Nanobody changes at the surface of a head decoration protein

The binder, a 117-residue nanobody, covers a patch of head decoration protein made of strands and neighboring loops, where several threonines lie among charged and small nonpolar side chains. Every structure and binding effect described here comes from computation, not measurement.

Target: MSFIKAENGAVYAPGYFLVHPEDVTRETCTVKADHENVKTATNGGKYVPAGSVIPANDTTAVGILYEDVDVSSGDMPGSVVTRGAVYEDKISPAVDTAAKTALKGITFVATTPAITRPY

Starting binder: QVQLQESGGGLVQPGGSLRLSCAASGSLSRFRVLGWYRQAPGKQRELVAAIFSDGGLYYADSVKGRFTISRDNAKNTVYLQMNSLKPEDTAVYYCTAIERQYYEQYWGQGTQVTVSS

Predicted complex (target, then binder):
Amino acid sequence: MSFIKAENGAVYAPGYFLVHPEDVTRETCTVKADHENVKTATNGGKYVPAGSVIPANDTTAVGILYEDVDVSSGDMPGSVVTRGAVYEDKISPAVDTAAKTALKGITFVATTPAITRPY
Amino acid sequence: QVQLQESGGGLVQPGGSLRLSCAASGSLSRFRVLGWYRQAPGKQRELVAAIFSDGGLYYADSVKGRFTISRDNAKNTVYLQMNSLKPEDTAVYYCTAIERQYYEQYWGQGTQVTVSS
């Protein structure tokens, strides 16, 4: 699987939004090149970002895309998280309320502020 | 590959009715979701109505009580009966189907519905 490099040089690990990445269920999906959240990379390629709701951000939702999928050449296989805990505010665009209701295997949690006590 | 072909759109006066049809190229039993989206100019595409494979139905709040989704398995066709149409129902309506396996979503080409005096 080819991975698209982020335009600003940042690289997000697959499943960056997962609370417990080791404790999730993933399934194979088809990622459509016309997905509602498709983006154009700086190099002109097209991709659907990790965190996108599959197949759509509504009551039809089945899961959350685990990693970026390059769709420059058309529809491509991807991996969708169907069970697990996710940090709600790390996902963009925000998961619609109707999609959250449909995603019964996913627990949405607020991100704990990034204040870490040194001790 | 699944092909979806919509028909039945057109111009209608407020308060009028239209029935949209969506013919699928194969059996409807392969889909977990059959439904209709609409997109008005300058707006995001929205799910209007859906039939789920478990028999569940969905209607957007804006169309409840006015729109009815149904299916005819023998004809591989999904319908959207639209009653009491309002100018805000003006949009391109897209038939959609989501496969049980791999959750692939297919779209029709859209049919224009215009509600205007």

Numbering runs sequentially along each chain, without an antibody scheme, and residues are the binder's unless assigned to the target. Initially, CDR3 lies against target residues 27 to 32, Pro55, Thr60 and Val62, while CDR1, CDR2 and the framework meet target residues 58 to 62. Each mutant is compared with the template, the best design so far, which is replaced only when outperformed.

1. What do p.Tyr102His and p.Tyr103Trp do in CDR3? Prediction: The mutant underperforms badly in silico. In the template, Tyr102 lies against target Thr28 and Cys29 and shares a backbone hydrogen bond with target Thr30, while Tyr103 hydrogen-bonds to target Glu27 and touches target Val62. The mutant cannot be placed reliably, so other aromatic rings may not suit this strand.

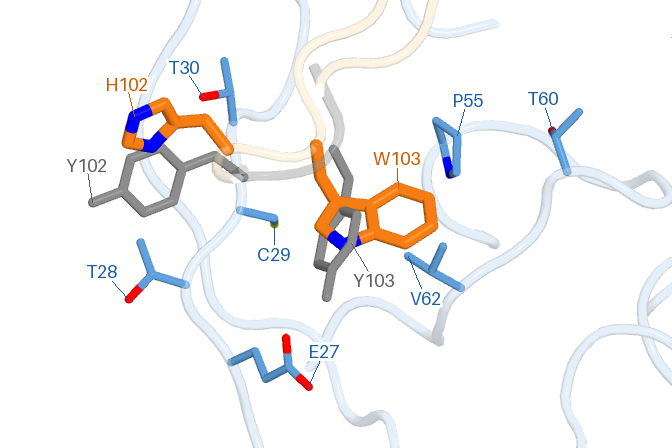
The p.Tyr102His and p.Tyr103Trp changes, overlaid on the template's pose near target Glu27 to Thr30, with old side chains gray, new ones orange and target residues blue. These views use one predicted model apiece and draw its polar contacts as dashes; the description keeps to bonds found in a majority of the models.

2. How do p.Val33Ala and p.Gln105Tyr fare? Prediction: Computed affinity falls steeply. Val33 in CDR1 only grazes target Thr60, and Gln105 in CDR3 rests on target Pro55. No dependable complex emerges, leaving it unclear whether shrinking one or enlarging the other is responsible.

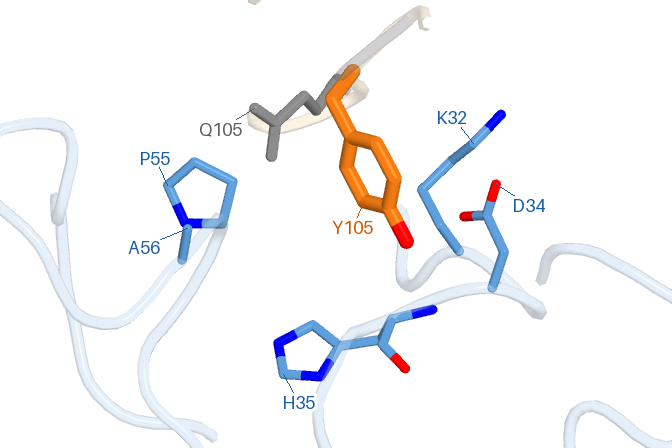
The p.Gln105Tyr change, overlaid on the template's pose near target Lys32, Pro55 and Ala56.

3. What follows from p.Phe52Gln with p.Tyr103His? Prediction: The pair is computed to be highly unfavorable. Phe52 in CDR2 normally covers target Thr59, and the mutant's position is uncertain. Histidine, being shorter than tyrosine, may be unable to span target Glu27 and Val62.

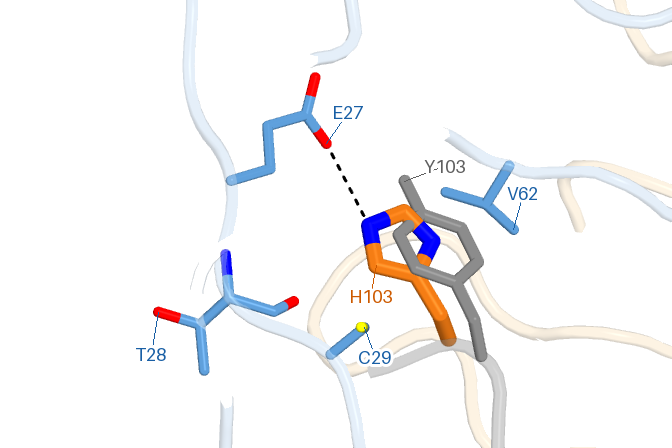
The p.Tyr103His change beside target Glu27, Thr28, Cys29 and Val62.

4. What is the effect of p.Gly56Glu and p.Ile98Val? Prediction: The mutant comes out ahead in the prediction and becomes the template. Position 56 has no lasting target contact either way. In CDR3, Val98 keeps isoleucine's contact with target Pro55 but gives up target Thr60, and Tyr103 now also reaches target Val80. The smaller side chain may let the loop settle differently, though neither change is tested alone.

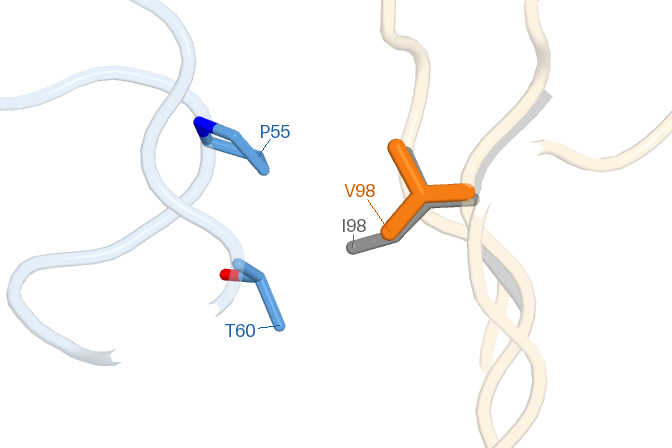
The p.Ile98Val change beside target Pro55 and Thr60.

5. How does CDR1 respond to p.Arg32Leu and p.Val33Gln? Prediction: The mutant is far inferior by the score. The template's Arg32 leans on target Val62, with Val33 just reaching target Thr60. Leucine might seem a natural partner for valine, but no trustworthy arrangement is found to explain the result.

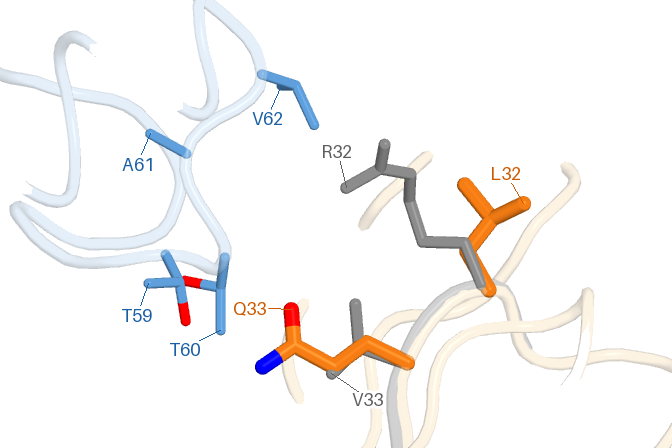
The p.Arg32Leu and p.Val33Gln changes, overlaid on the template's pose near target Thr59 to Val62.

6. What about p.Arg32Phe with p.Gln101Ala? Prediction: Modelled affinity drops sharply. The mutant has no well-defined placement. Gln101 makes no persistent target contact, so suspicion falls on the rigid ring replacing flexible arginine beside target Val62.

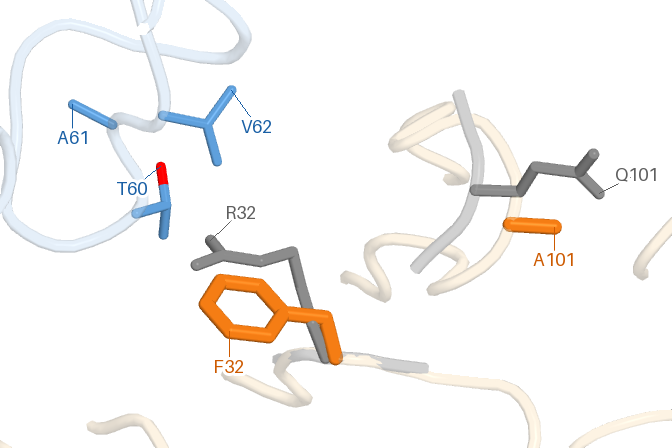
The p.Arg32Phe and p.Gln101Ala changes, overlaid on the template's pose near target Thr60, Ala61 and Val62.

7. Where do p.Val33Tyr and p.Gln105Val leave the design? Prediction: It comes out far behind in the prediction. A large ring replaces the valine near target Thr60, and a short branched side chain replaces the glutamine on target Pro55. Without a reliable complex, their effects cannot be separated.

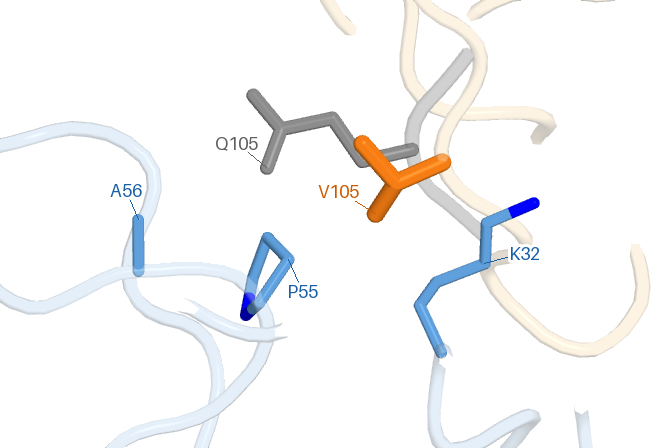
The p.Gln105Val change, overlaid on the template's pose near target Lys32, Pro55 and Ala56.

8. What happens with p.Arg32Val and p.Phe52Asn? Prediction: Computed affinity is about level, and the template stays. Val32 hardly reaches target Val62, and Asn52 loses phenylalanine's hold on target Thr59. However, Val33 closes on target Thr60 and framework Leu47 meets both threonines, perhaps compensating. Neither Arg32 nor Phe52 appears indispensable.

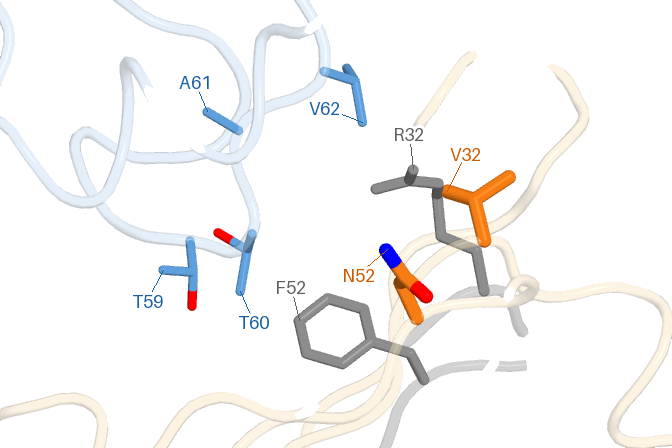
The p.Arg32Val and p.Phe52Asn changes beside target Thr59 to Val62.

9. How do p.Arg32Met and p.Tyr58Asn compare with the template? Prediction: They underperform by a wide margin in silico. Methionine removes the charge beside target Val62, and asparagine removes a CDR2 ring from target Thr59. The resulting complex is too uncertain to show which matters.

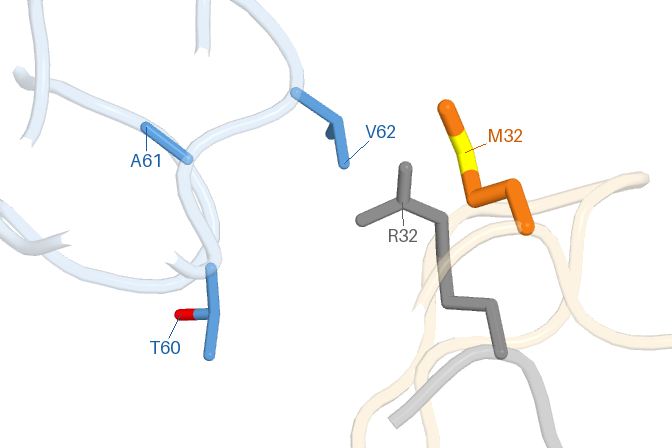
The p.Arg32Met change beside target Thr60, Ala61 and Val62.

10. What comes of p.Arg32Lys and p.Tyr102Phe? Prediction: Computed affinity falls a long way. Lys32 still touches target Val62, and Phe102 keeps tyrosine's contacts with target Thr28 to Thr30. Only the packing of Leu47 on target Asp58 disappears, so the contacts hardly explain a loss this large.

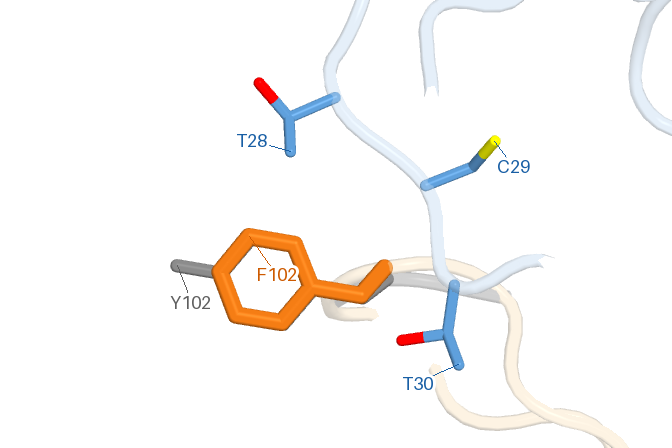
The p.Tyr102Phe change beside target Thr28, Cys29 and Thr30.

11. What results from p.Tyr102Trp and p.Tyr103Trp? Prediction: The mutant is much inferior by the score. It finds no convincing position on the target. Tryptophan is bulkier and lacks the hydroxyl that Tyr103 can offer target Glu27, so both shape and hydrogen bonding may suffer.

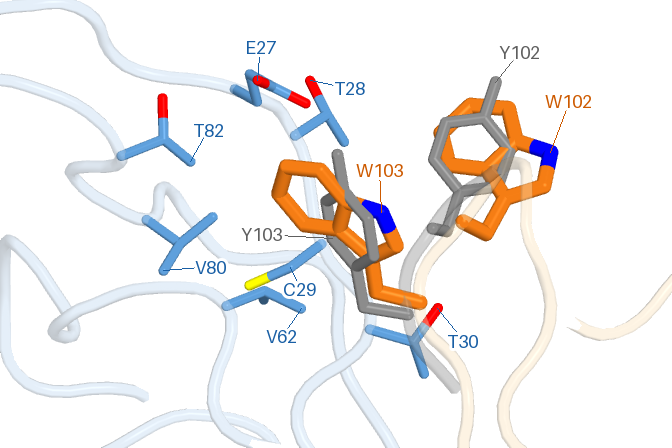
The p.Tyr102Trp and p.Tyr103Trp changes, overlaid on the template's pose near target Glu27 to Thr30, Val62 and Val80.

12. How does p.Arg32Lys fare with p.Tyr103His? Prediction: The combination is computed to be strongly unfavorable. Both original residues touch target Val62, and Tyr103 also engages target Glu27 and Val80. The mutant's placement is unresolved, and since each change has already appeared in a losing pair, either could contribute.

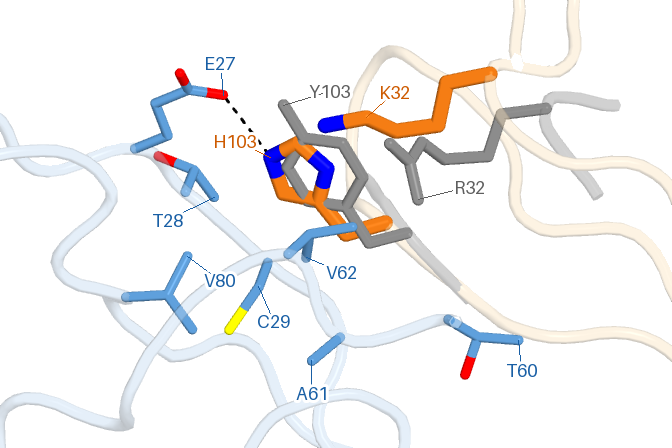
The p.Arg32Lys and p.Tyr103His changes beside target Glu27, Val62 and Val80.

13. What do p.Leu57Thr and p.Arg100Leu bring? Prediction: The mutant roughly ties in silico and is not kept. Neither position holds a stable target contact before or after, which probably explains the tolerance.

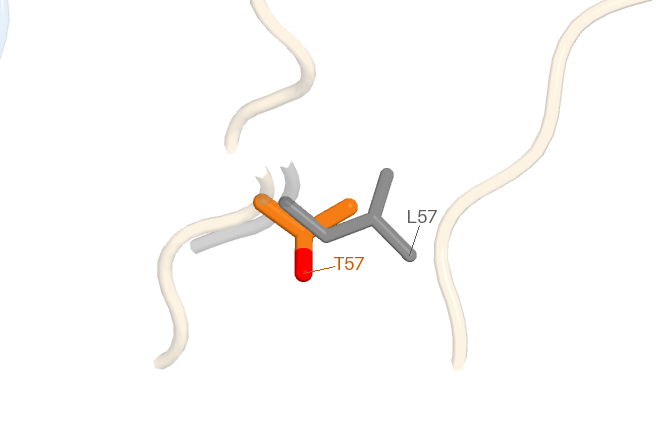
The p.Leu57Thr change, with no target residue near enough to draw.

14. What happens when p.Val33Tyr accompanies p.Tyr58Gln? Prediction: Modelled affinity rises, and both changes enter the template. Where valine merely brushed target Thr60, Tyr33 lies against target Thr59 and Thr60 and hydrogen-bonds to the former. Gln58 touches target Thr59 only lightly, Val98 gains target Thr60, and Leu47 leaves target Asp58. The ring at 33 may take over from the one removed at 58; its poor showing in mutant 7 could reflect crowding by Tyr58 or the loss of Gln105.

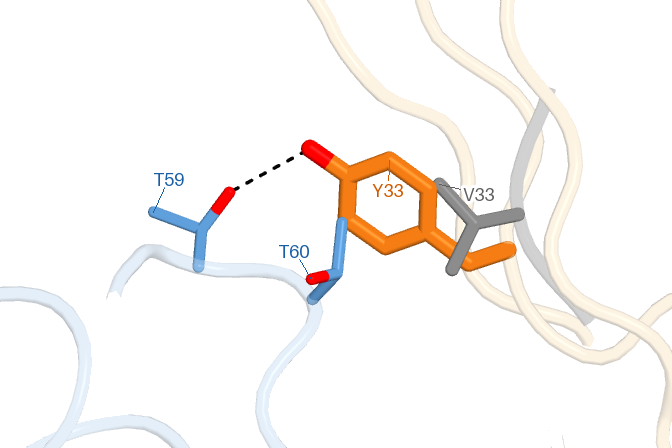
The p.Val33Tyr change beside target Thr59 and Thr60.

15. What is the effect of p.Arg30Ile and p.Tyr33Val? Prediction: The mutant lands far behind in the prediction. Position 30 makes no regular target contact in either form, while Val33 loses target Thr59 and scarcely meets target Thr60. Leaving the threonines without a ring from either 33 or 58 is the likelier cause.

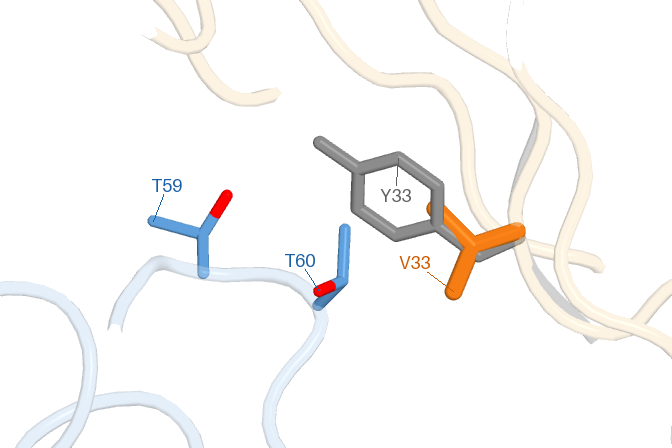
The p.Tyr33Val change beside target Thr59 and Thr60.

16. How do p.Phe52Asp and p.Tyr103Lys perform? Prediction: Computed affinity falls heavily. No credible complex forms in the model. Lysine could in principle pair with target Glu27 but offers no ring for target Val62 and Val80. Aspartate, replacing a phenylalanine that now only skims target Thr59, may bring negative charge toward target Asp58.

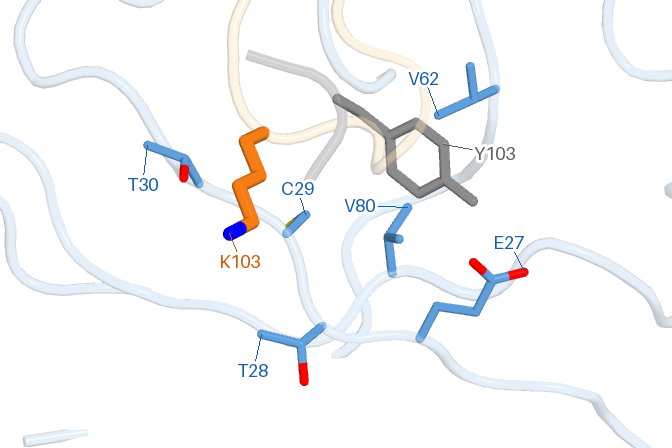
The p.Tyr103Lys change, overlaid on the template's pose near target Glu27, Val62 and Val80.

17. What follows from p.Tyr33Phe and p.Phe52His? Prediction: The mutant is superior by the score and takes over as template. Phe33 loses the hydrogen bond but still covers target Thr59 and Thr60, and His52 touches target Thr59 as lightly as before. Gln58 now hydrogen-bonds to that threonine, and Leu47 moves against it. This suggests that the ring at 33 matters more than its hydroxyl, though the gain belongs to the pair.

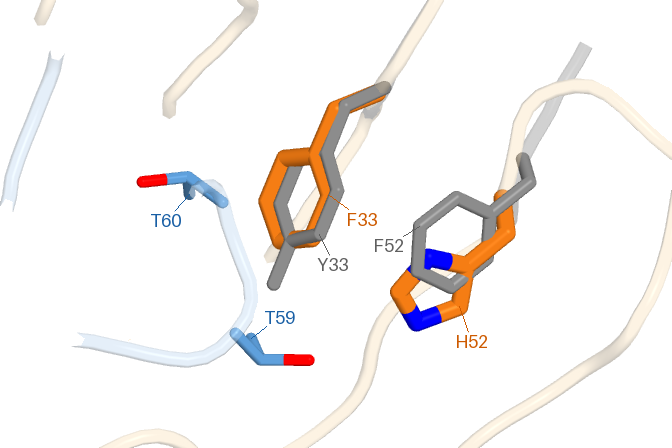
The p.Tyr33Phe and p.Phe52His changes beside target Thr59 and Thr60.

18. What do p.Tyr102Gly and p.Glu104Leu do? Prediction: The mutant underperforms severely in silico. It cannot be positioned with confidence. Glycine removes the ring from target Thr28 and Cys29 and may loosen the backbone pairing. Leucine removes a possible repulsion from target Asp75, but also the salt bridge to target Lys32.

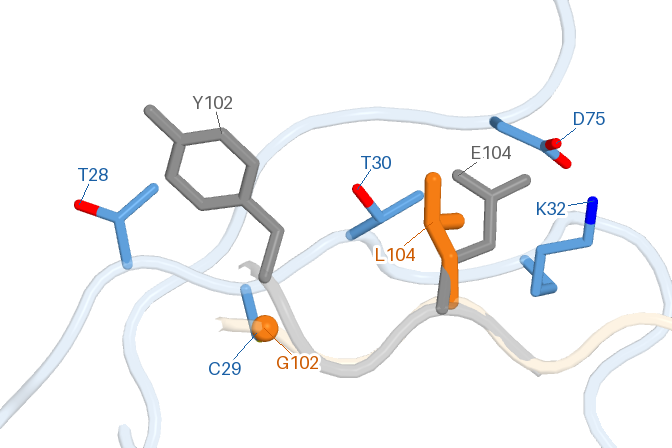
The p.Tyr102Gly and p.Glu104Leu changes, overlaid on the template's pose near target Thr28 to Thr30, Lys32 and Asp75.

19. How do p.Tyr102Ile and p.Tyr103Leu fare? Prediction: The pair is computed to be very unfavorable. Its placement is again unreliable. These nonpolar side chains lack flat rings, and leucine cannot hydrogen-bond to target Glu27, so hydrophobicity alone seems insufficient.

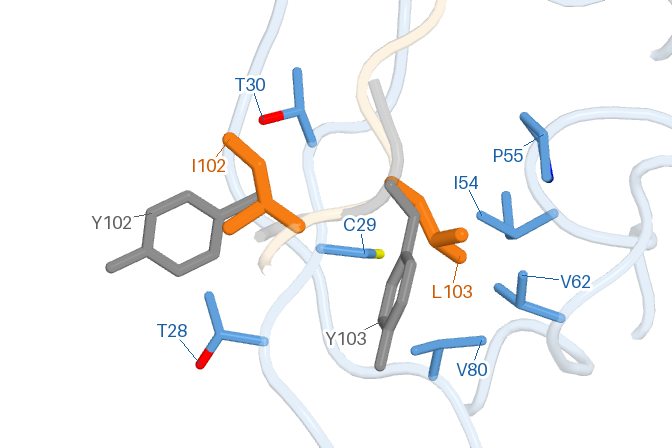
The p.Tyr102Ile and p.Tyr103Leu changes, overlaid on the template's pose near target Thr28 to Thr30, Val62 and Val80.

The best design is mutant 17, which carries p.Val33Phe, p.Phe52His, p.Gly56Glu, p.Tyr58Gln and p.Ile98Val relative to the start. It far outperforms the starting binder in silico, with a confidently modelled interface.

Final binder: QVQLQESGGGLVQPGGSLRLSCAASGSLSRFRFLGWYRQAPGKQRELVAAIHSDGELQYADSVKGRFTISRDNAKNTVYLQMNSLKPEDTAVYYCTAVERQYYEQYWGQGTQVTVSS

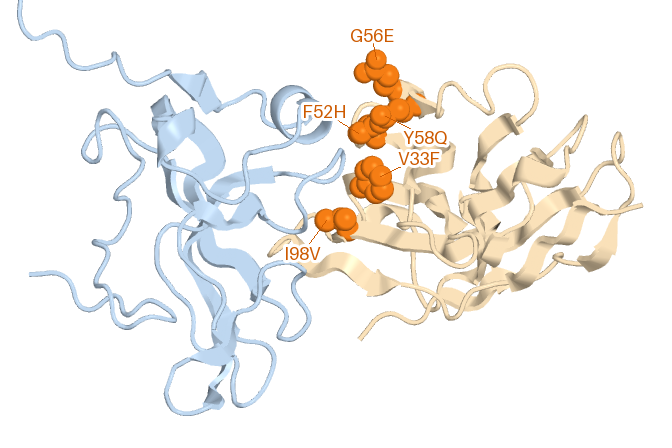
The whole final complex, with the target pale blue, the binder pale orange and side chains that differ from the start as orange spheres.

What does this target want from a binder? Along its strand, the predictions favor Tyr102 on target Thr28 and Cys29, backbone-bonded to target Thr30, and Tyr103 linking target Glu27 with target Val62 and Val80. Beside them, acidic Glu104 pairs with target Lys32, while Gln105 and the compact Val98 meet target Pro55.

At the loop holding target Thr59 and Thr60, the predictions favor an aromatic ring at 33 together with a hydrogen-bonding glutamine at 58, supported by Leu47. Framework Tyr37, never varied, hydrogen-bonds to target Asp58. Position 52 accepts histidine, and changes at 57 and 100 make little computed difference.

The predictions argue against replacing Tyr102, Tyr103, Glu104 or Gln105, or shrinking residue 33 once Tyr58 is gone. Arg32 is also best kept on target Val62, since only valine there avoids a large predicted loss. Because every mutant carries paired changes, these preferences for individual positions remain inferences.